Target, a bacterial DUF1122 domain-containing protein: MRLSKTTIDDLRSRLREGTEWGEGRFYAVKVKVGRFAEEEDFVMVLEDKHILTVKLFYGREPYWKPWAELFDIDTSFFESPAEDWLYRLLSDRFDRLFVEYYTDPKTMWELKKGVPVEETRLGKKLRDLGYVRFRDWYIPEGGREGGYKIQAER

Starting design, an 86-residue minibinder: VLVRMPRSGRSRGGRKAERLLYISFLQDYIRMTERGIPRRKKVQKIYIKASKDKKKAKRIAKANLKRMKKTLKELKKMLAEAEAED

Predicted complex (target, then binder):
Amino acid sequence: MRLSKTTIDDLRSRLREGTEWGEGRFYAVKVKVGRFAEEEDFVMVLEDKHILTVKLFYGREPYWKPWAELFDIDTSFFESPAEDWLYRLLSDRFDRLFVEYYTDPKTMWELKKGVPVEETRLGKKLRDLGYVRFRDWYIPEGGREGGYKIQAER
Amino acid sequence: VLVRMPRSGRSRGGRKAERLLYISFLQDYIRMTERGIPRRKKVQKIYIKASKDKKKAKRIAKANLKRMKKTLKELKKMLAEAEAED
């Protein structure tokens, strides 16, 4: 996987100009601007493979805390250099992260066995970046917007 | 990488409990993958609209959806194998 040196703000600026960034690595999918928040969705595609969708939520203080969410994740993202790269990139700006984990079989298996969130494969990576409060949003039935997300905060 | 059923030297009771937990894990993975397919289709349509080369983007989107469906088939096979044991 080819990884560039960048910041999340640089990425946002390039994608808002309506251009693909890198060799088709990120595409702007949706931008929604509201009174108290701005929401941006980007799809990460590497070497013609869909990797994930990232959502950035920019709340305006004091109303909402900014957060980022990784979802619709191809299993090849986990335990790859891209995983470490993206978490580091987001951790520079976001005190709250959500990661959809059902395609991370090791983390999902650990959670099934009762391993604390912060001690799972995925949780340890986020803990190493300074996140200290963890929650497992486990909703196996019914919820359209929920289920299988780790929430990490600092 | 898909998680295979753990090999166990544990007692018969421990192996059965772990197998049932593994079955539950596969069922959850399958359910979420099934729900994820229409979500992926929606994202792929937006990706195609955002792309400068629509023909290439459509090809990429089709291949990515096919990979996801292949994974679903593999998970269902693994579930059937796990359920066939006592």

At one end of the site, a target helix presents the hydrophobic P105, M108 and W109 beside the positive K112 and K113, with the loop residues Y102 and Y148 nearby. The other end is more polar, and includes the target's D48, K49, H50, D72 and E100. The binder's first helix spans both ends, its second helix lies against target residues 48 to 50, and its N-terminal loop touches P105 and W109.

All structures here, and all gains, losses and ties, are computed rather than measured. Every replacement is in the binder, and each variant is built on and compared with the running best, initially the starting design.

## Variant 1: positions 22 and 40

Y22→M with R40→Q is predicted to be strongly deleterious. In the first helix, M22 rests on the target's W109 as tyrosine did. Q40 hydrogen-bonds to the target's H50 but gives up arginine's salt bridge with D72, which the binder's R39 takes over. Losing a positive charge beside that aspartate may be costly, though the two replacements cannot be separated.

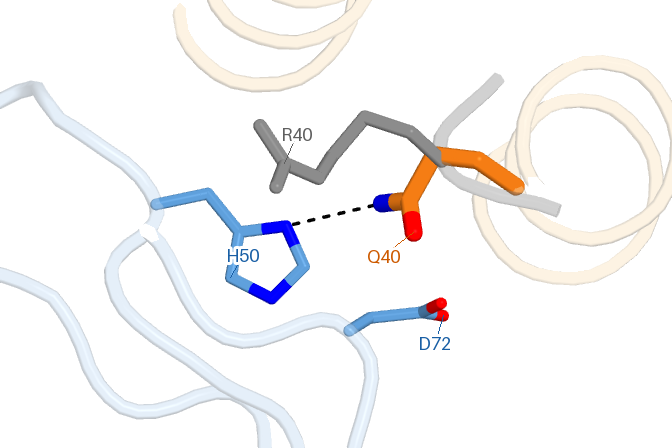
R40→Q near the target's H50 and D72, with the old side chain gray, the new one orange and target residues blue. Throughout, dashed lines are the polar contacts of just the one model drawn; some don't hold up in repeat predictions, and the text doesn't count them.

## Variant 2: positions 33 and 40

T33→I with R40→K is predicted to be neutral, so the running best stays. I33 packs against the target's Y102, which threonine only grazed. K40 trades the salt bridge for hydrogen bonds with the target's main chain around I51 and D72. Lysine keeps the positive charge, which may matter more than arginine's exact pairing, although I33 could be offsetting a loss.

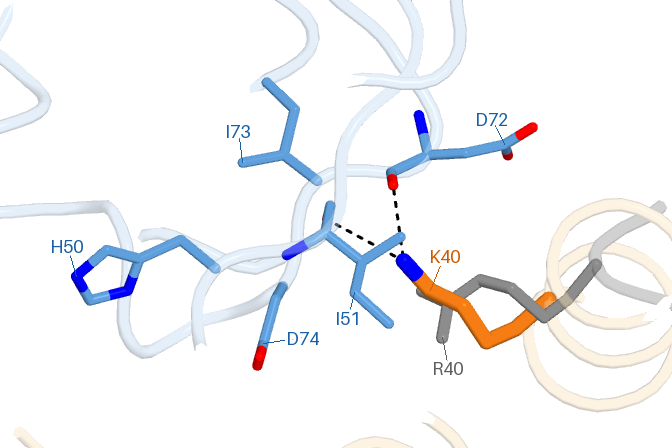
R40→K among the target's H50, I51, D72, I73 and D74.

## Variant 3: positions 22 and 29

The pair Y22→E and Y29→H is predicted to be tolerated, with no gain, and is not kept. E22 nearly loses contact with the target's W109, while H29 lies against the target's Y102 and T103 just as tyrosine did. The ring at 22 thus seems dispensable, which shifts suspicion for variant 1 toward R40→Q.

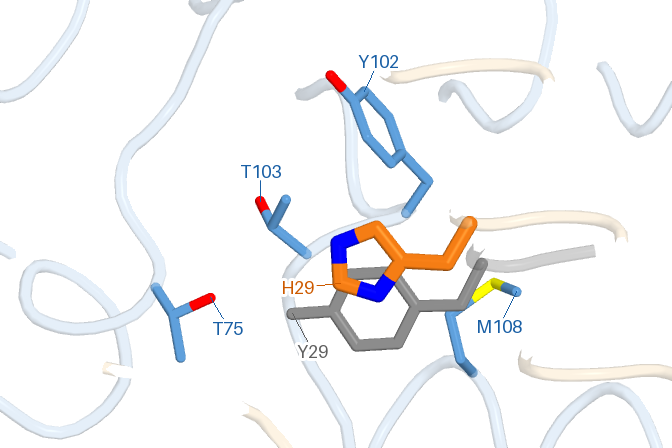
Y29→H with the target's T75, Y102, T103 and M108.

## Variant 4: position 44

With Q44→H alone, the modelled interaction gets much weaker. Both side chains hydrogen-bond from the first helix to the target's H50, and the binder's R39 even gains a salt bridge with D72. The contacts do not explain the loss.

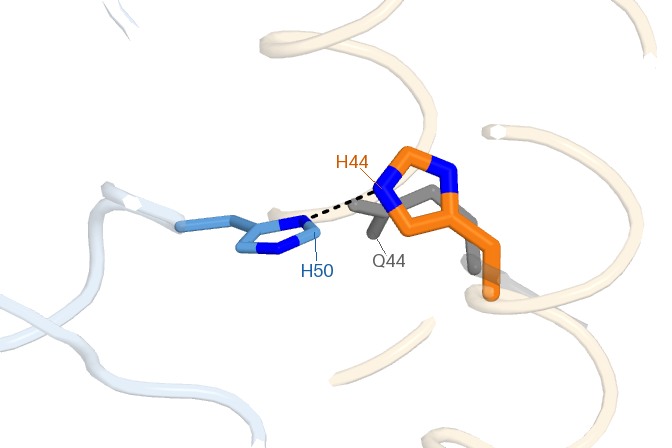
Q44→H beside the target's H50.

## Variant 5: positions 25 and 64

The variant carrying F25→Q and N64→L is predicted to bind far worse. It cannot be placed reliably on the target, so only the old contacts offer clues. F25 covered the target's P105, M108, W109 and K112, a largely greasy surface ill suited to a polar amide. N64, in the second helix, hydrogen-bonded to the backbone of the target's H50, which a leucine side chain cannot do. Either loss could be responsible.

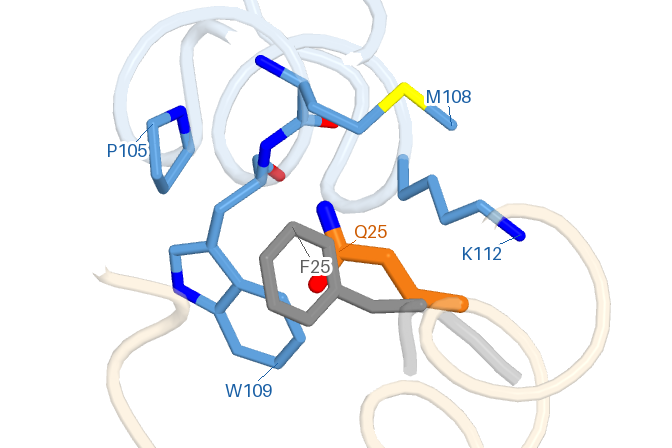
F25→Q with the target's P105, M108, W109 and K112.

## Variant 6: position 29

Y29→I is predicted to be beneficial, and this variant becomes the running best. Tyrosine leaned on the target's Y102 and T103, whereas isoleucine packs against M108. One helical turn from the binder's F25, a compact aliphatic side chain plausibly fits the methionine well and extends the same hydrophobic patch.

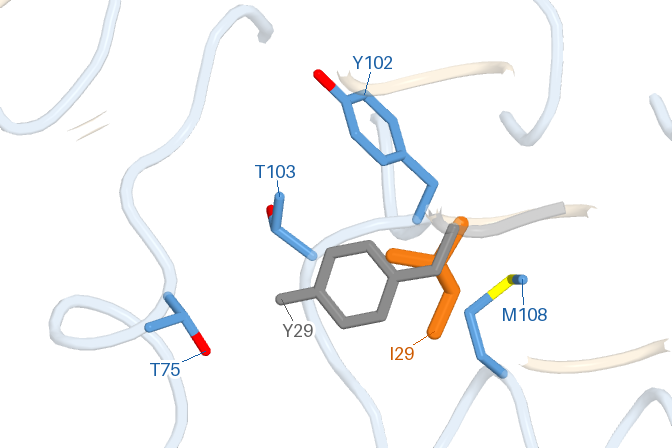
Y29→I amid the target's T75, Y102, T103 and M108.

## Variant 7: positions 29 and 39

Combining I29→Y with R39→D is predicted to be very harmful. Y29 leaves the target's M108 and returns to Y102 and T103, undoing the previous gain. R39 lay against the target's F71 and D72 and formed a salt bridge with E100; D39 pairs with the target's R144 instead. A negative charge near two acidic residues probably adds to the cost of the reversion.

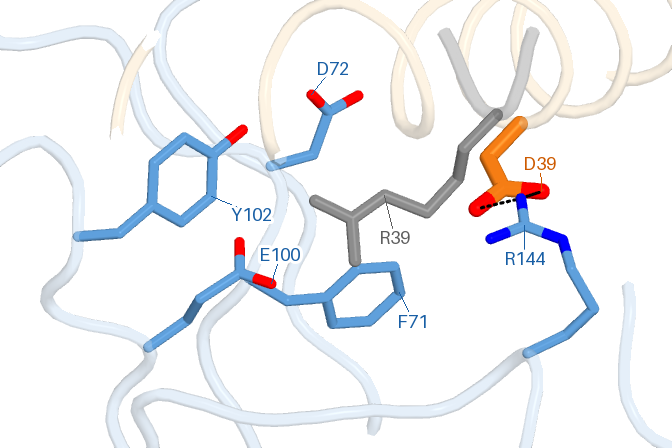
R39→D with the target's F71, D72, E100, Y102 and R144.

## Variant 8: positions 25 and 40

F25→D together with R40→Y is predicted to be severely damaging. No dependable binding arrangement emerges. In the old one, aspartate would put a charge against the target's M108 and W109, and tyrosine would remove the positive charge facing D72. Both are plausible causes.

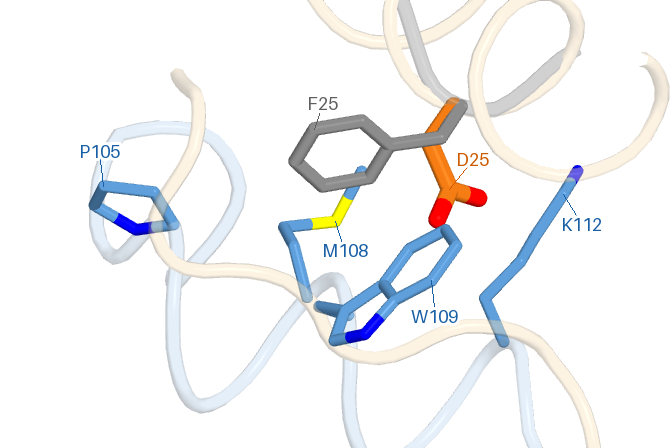
F25→D, laid onto the earlier design's pose, with the target's P105, M108, W109 and K112.

## Variant 9: position 3

V3→S is predicted to be harmless but no improvement, and is not carried forward. Valine, in the N-terminal loop, touched the target's P105. Serine makes no lasting contact, and the binder's M5 meets P105 instead, suggesting that this loop can rearrange at little cost.

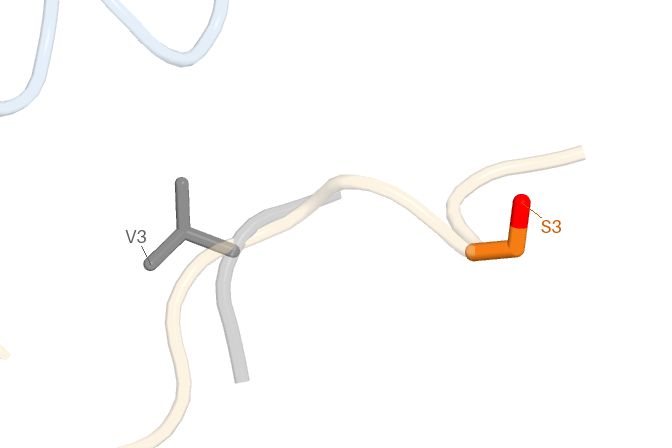
V3→S, with the old binder laid onto the new pose and no target residue close enough to be drawn.

## Variant 10: positions 24 and 64

When S24→I is joined by N64→V, the modelled interaction gets far weaker. The binder's position on the target becomes uncertain. S24 hydrogen-bonded to the target's K112, and N64 to the backbone of H50; neither hydrocarbon side chain can do the same. Yet variant 9 lost the N64 bond without penalty, so that bond alone is an unlikely explanation.

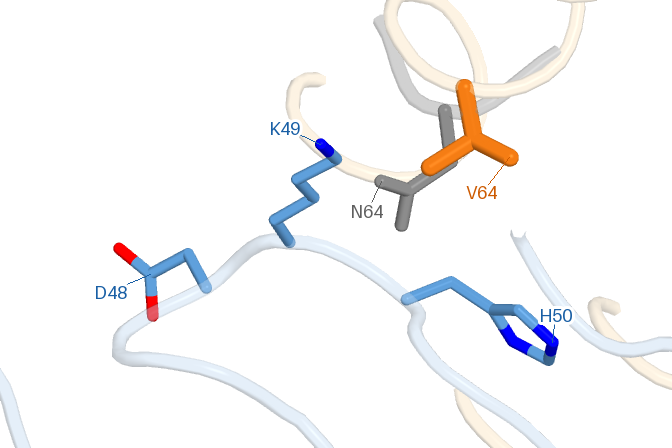
N64→V, laid onto the earlier design's pose, near the target's D48, K49 and H50.

## Variant 11: positions 2 and 29

L2→V with I29→F is predicted to bind much worse. The loop residue L2 only brushed the target's P105, and V2 has no stable contact. F29 abandons the target's M108 for Y102 and T103, the same partners that tyrosine and histidine had. Position 29 is the likelier cause, suggesting that shape matters there as well as hydrophobicity.

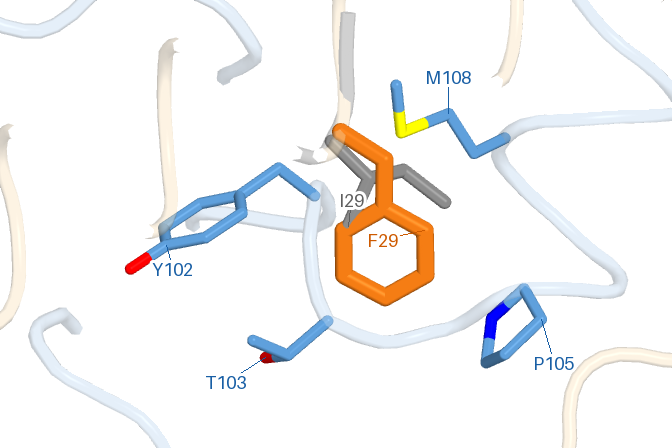
I29→F with the target's Y102, T103, P105 and M108.

## Variant 12: positions 25 and 46

Together, F25→R and I46→V are predicted to be highly deleterious. R25 still lies along the target's M108, W109 and K112 and hydrogen-bonds to the P105 backbone, but it brings a positive charge to a hydrophobic patch bordered by lysines. Further along the first helix, position 46 shifts from the target's V31 and V33 to V29. The arginine seems the greater disturbance, though it is not tested alone.

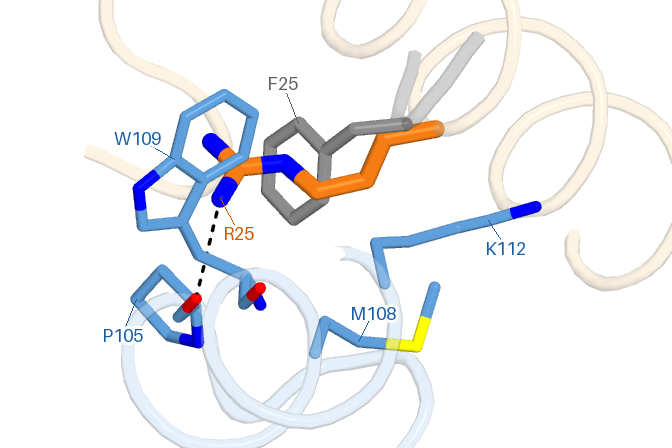
F25→R against the target's P105, M108, W109 and K112.

## Variant 13: positions 28 and 67

D28→Y plus R67→H is predicted to be very damaging. The complex is too uncertain to read new contacts from. D28 formed a salt bridge with the target's K112 and a hydrogen bond with Y148, a dual role that bulky, uncharged tyrosine cannot reproduce. R67, in the second helix, sat near the like-charged K49 of the target, so the aspartate looks like the more serious loss.

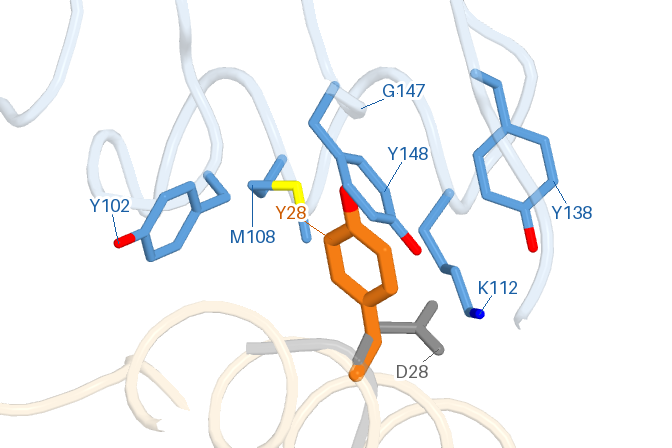
D28→Y, laid onto the earlier design's pose, with target residues including K112, Y138 and Y148.

## Variant 14: positions 40 and 50

R40→M with A50→S is predicted to be markedly harmful. Binder position 50 hardly reaches the target with either side chain. M40 preserves the packing against the target's H50 and D72 but has no charge, and the binder's R39 again picks up the D72 salt bridge. As in variant 1, that substitute seems insufficient.

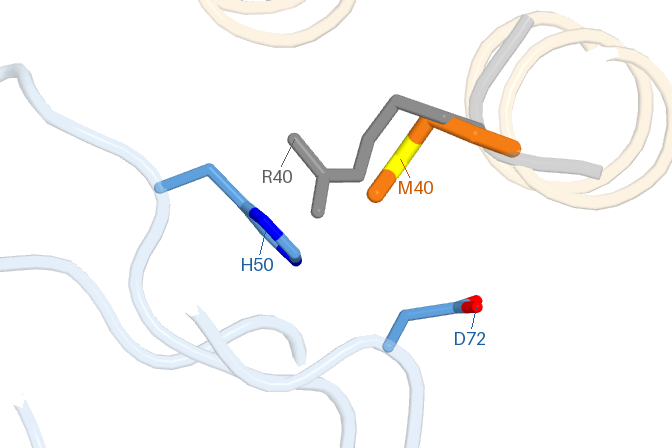
R40→M beside the target's H50 and D72.

## Variant 15: position 24

With S24→E, the design is predicted to bind worse. Serine's hydrogen bond to the target's K112 becomes a salt bridge, which looks attractive, so the contacts alone do not account for the result. Perhaps a second acid competes with the binder's D28 for the same lysine.

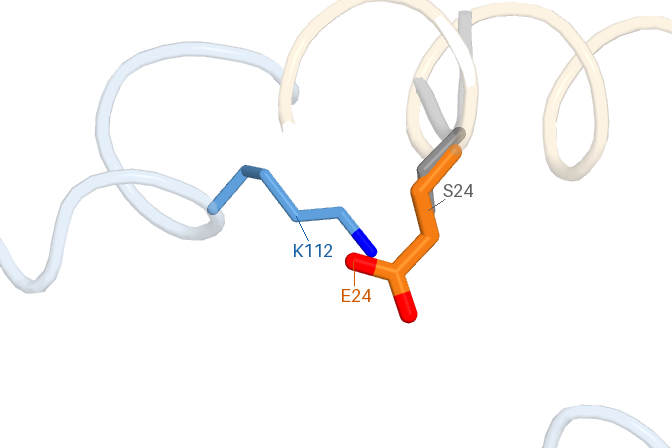
S24→E next to the target's K112.

## Variant 16: positions 43 and 46

V43→I with I46→D is predicted to be advantageous, and both replacements enter the running best. The binder's V43 was only marginally in contact, while the larger I43 packs against the target's D72. D46 leaves the target's V31 and V33 for V29, and the binder's Y47 moves from V29 onto the target's Y27, V43 and V45. Closer packing on these strands may explain the gain, but neither replacement can be credited alone.

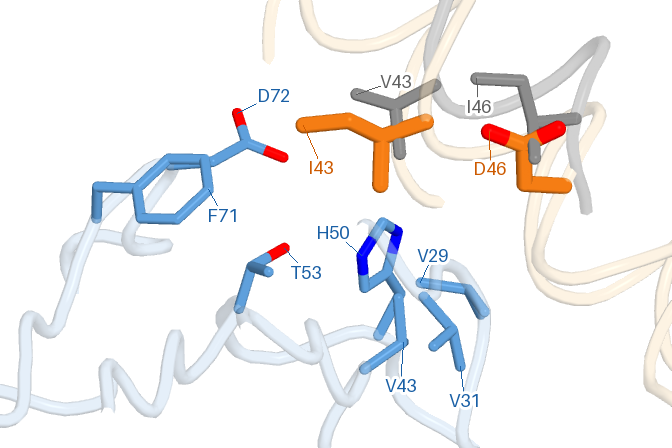
V43→I and I46→D with target residues including V29, V31, V43, H50 and D72.

## What the predictions favor

The best design overall is variant 16, which carries Y29→I, V43→I and I46→D and is predicted to bind better than the start, with a confidently modelled interface.

Final sequence: VLVRMPRSGRSRGGRKAERLLYISFLQDIIRMTERGIPRRKKIQKDYIKASKDKKKAKRIAKANLKRMKKTLKELKKMLAEAEAED

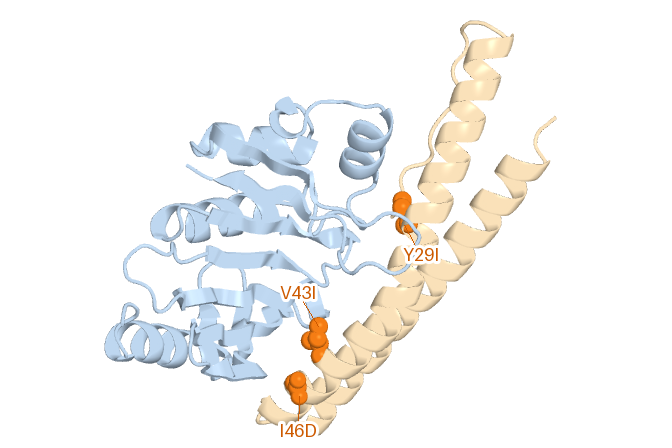
The whole final complex, with the target pale blue, the binder pale orange and the side chains that differ from the start as orange spheres.

Against the target's helix, the predictions favor hydrophobic packing from binder L21, F25 and I29, with isoleucine rather than an aromatic ring facing M108. Beside that patch, they favor a small polar S24 and an acidic D28 for the target's K112, with D28 also bonding to Y148.

At the polar end, they favor positive side chains at binder positions 39 and 40 for the target's E100 and D72, and keeping Q44 and N64 near H50. I43 and D46 are favored as a pair, with Y47 lying on the target's strands. Binder positions 3 and 22 appear more forgiving.

The changes to avoid are polar or charged residues at 25, loss of the charges at 28, 39 or 40, hydrophobic replacements at 24 and 64, glutamate at 24 and histidine at 44. Only the last two are tested singly; the other cautions are inferred from paired replacements.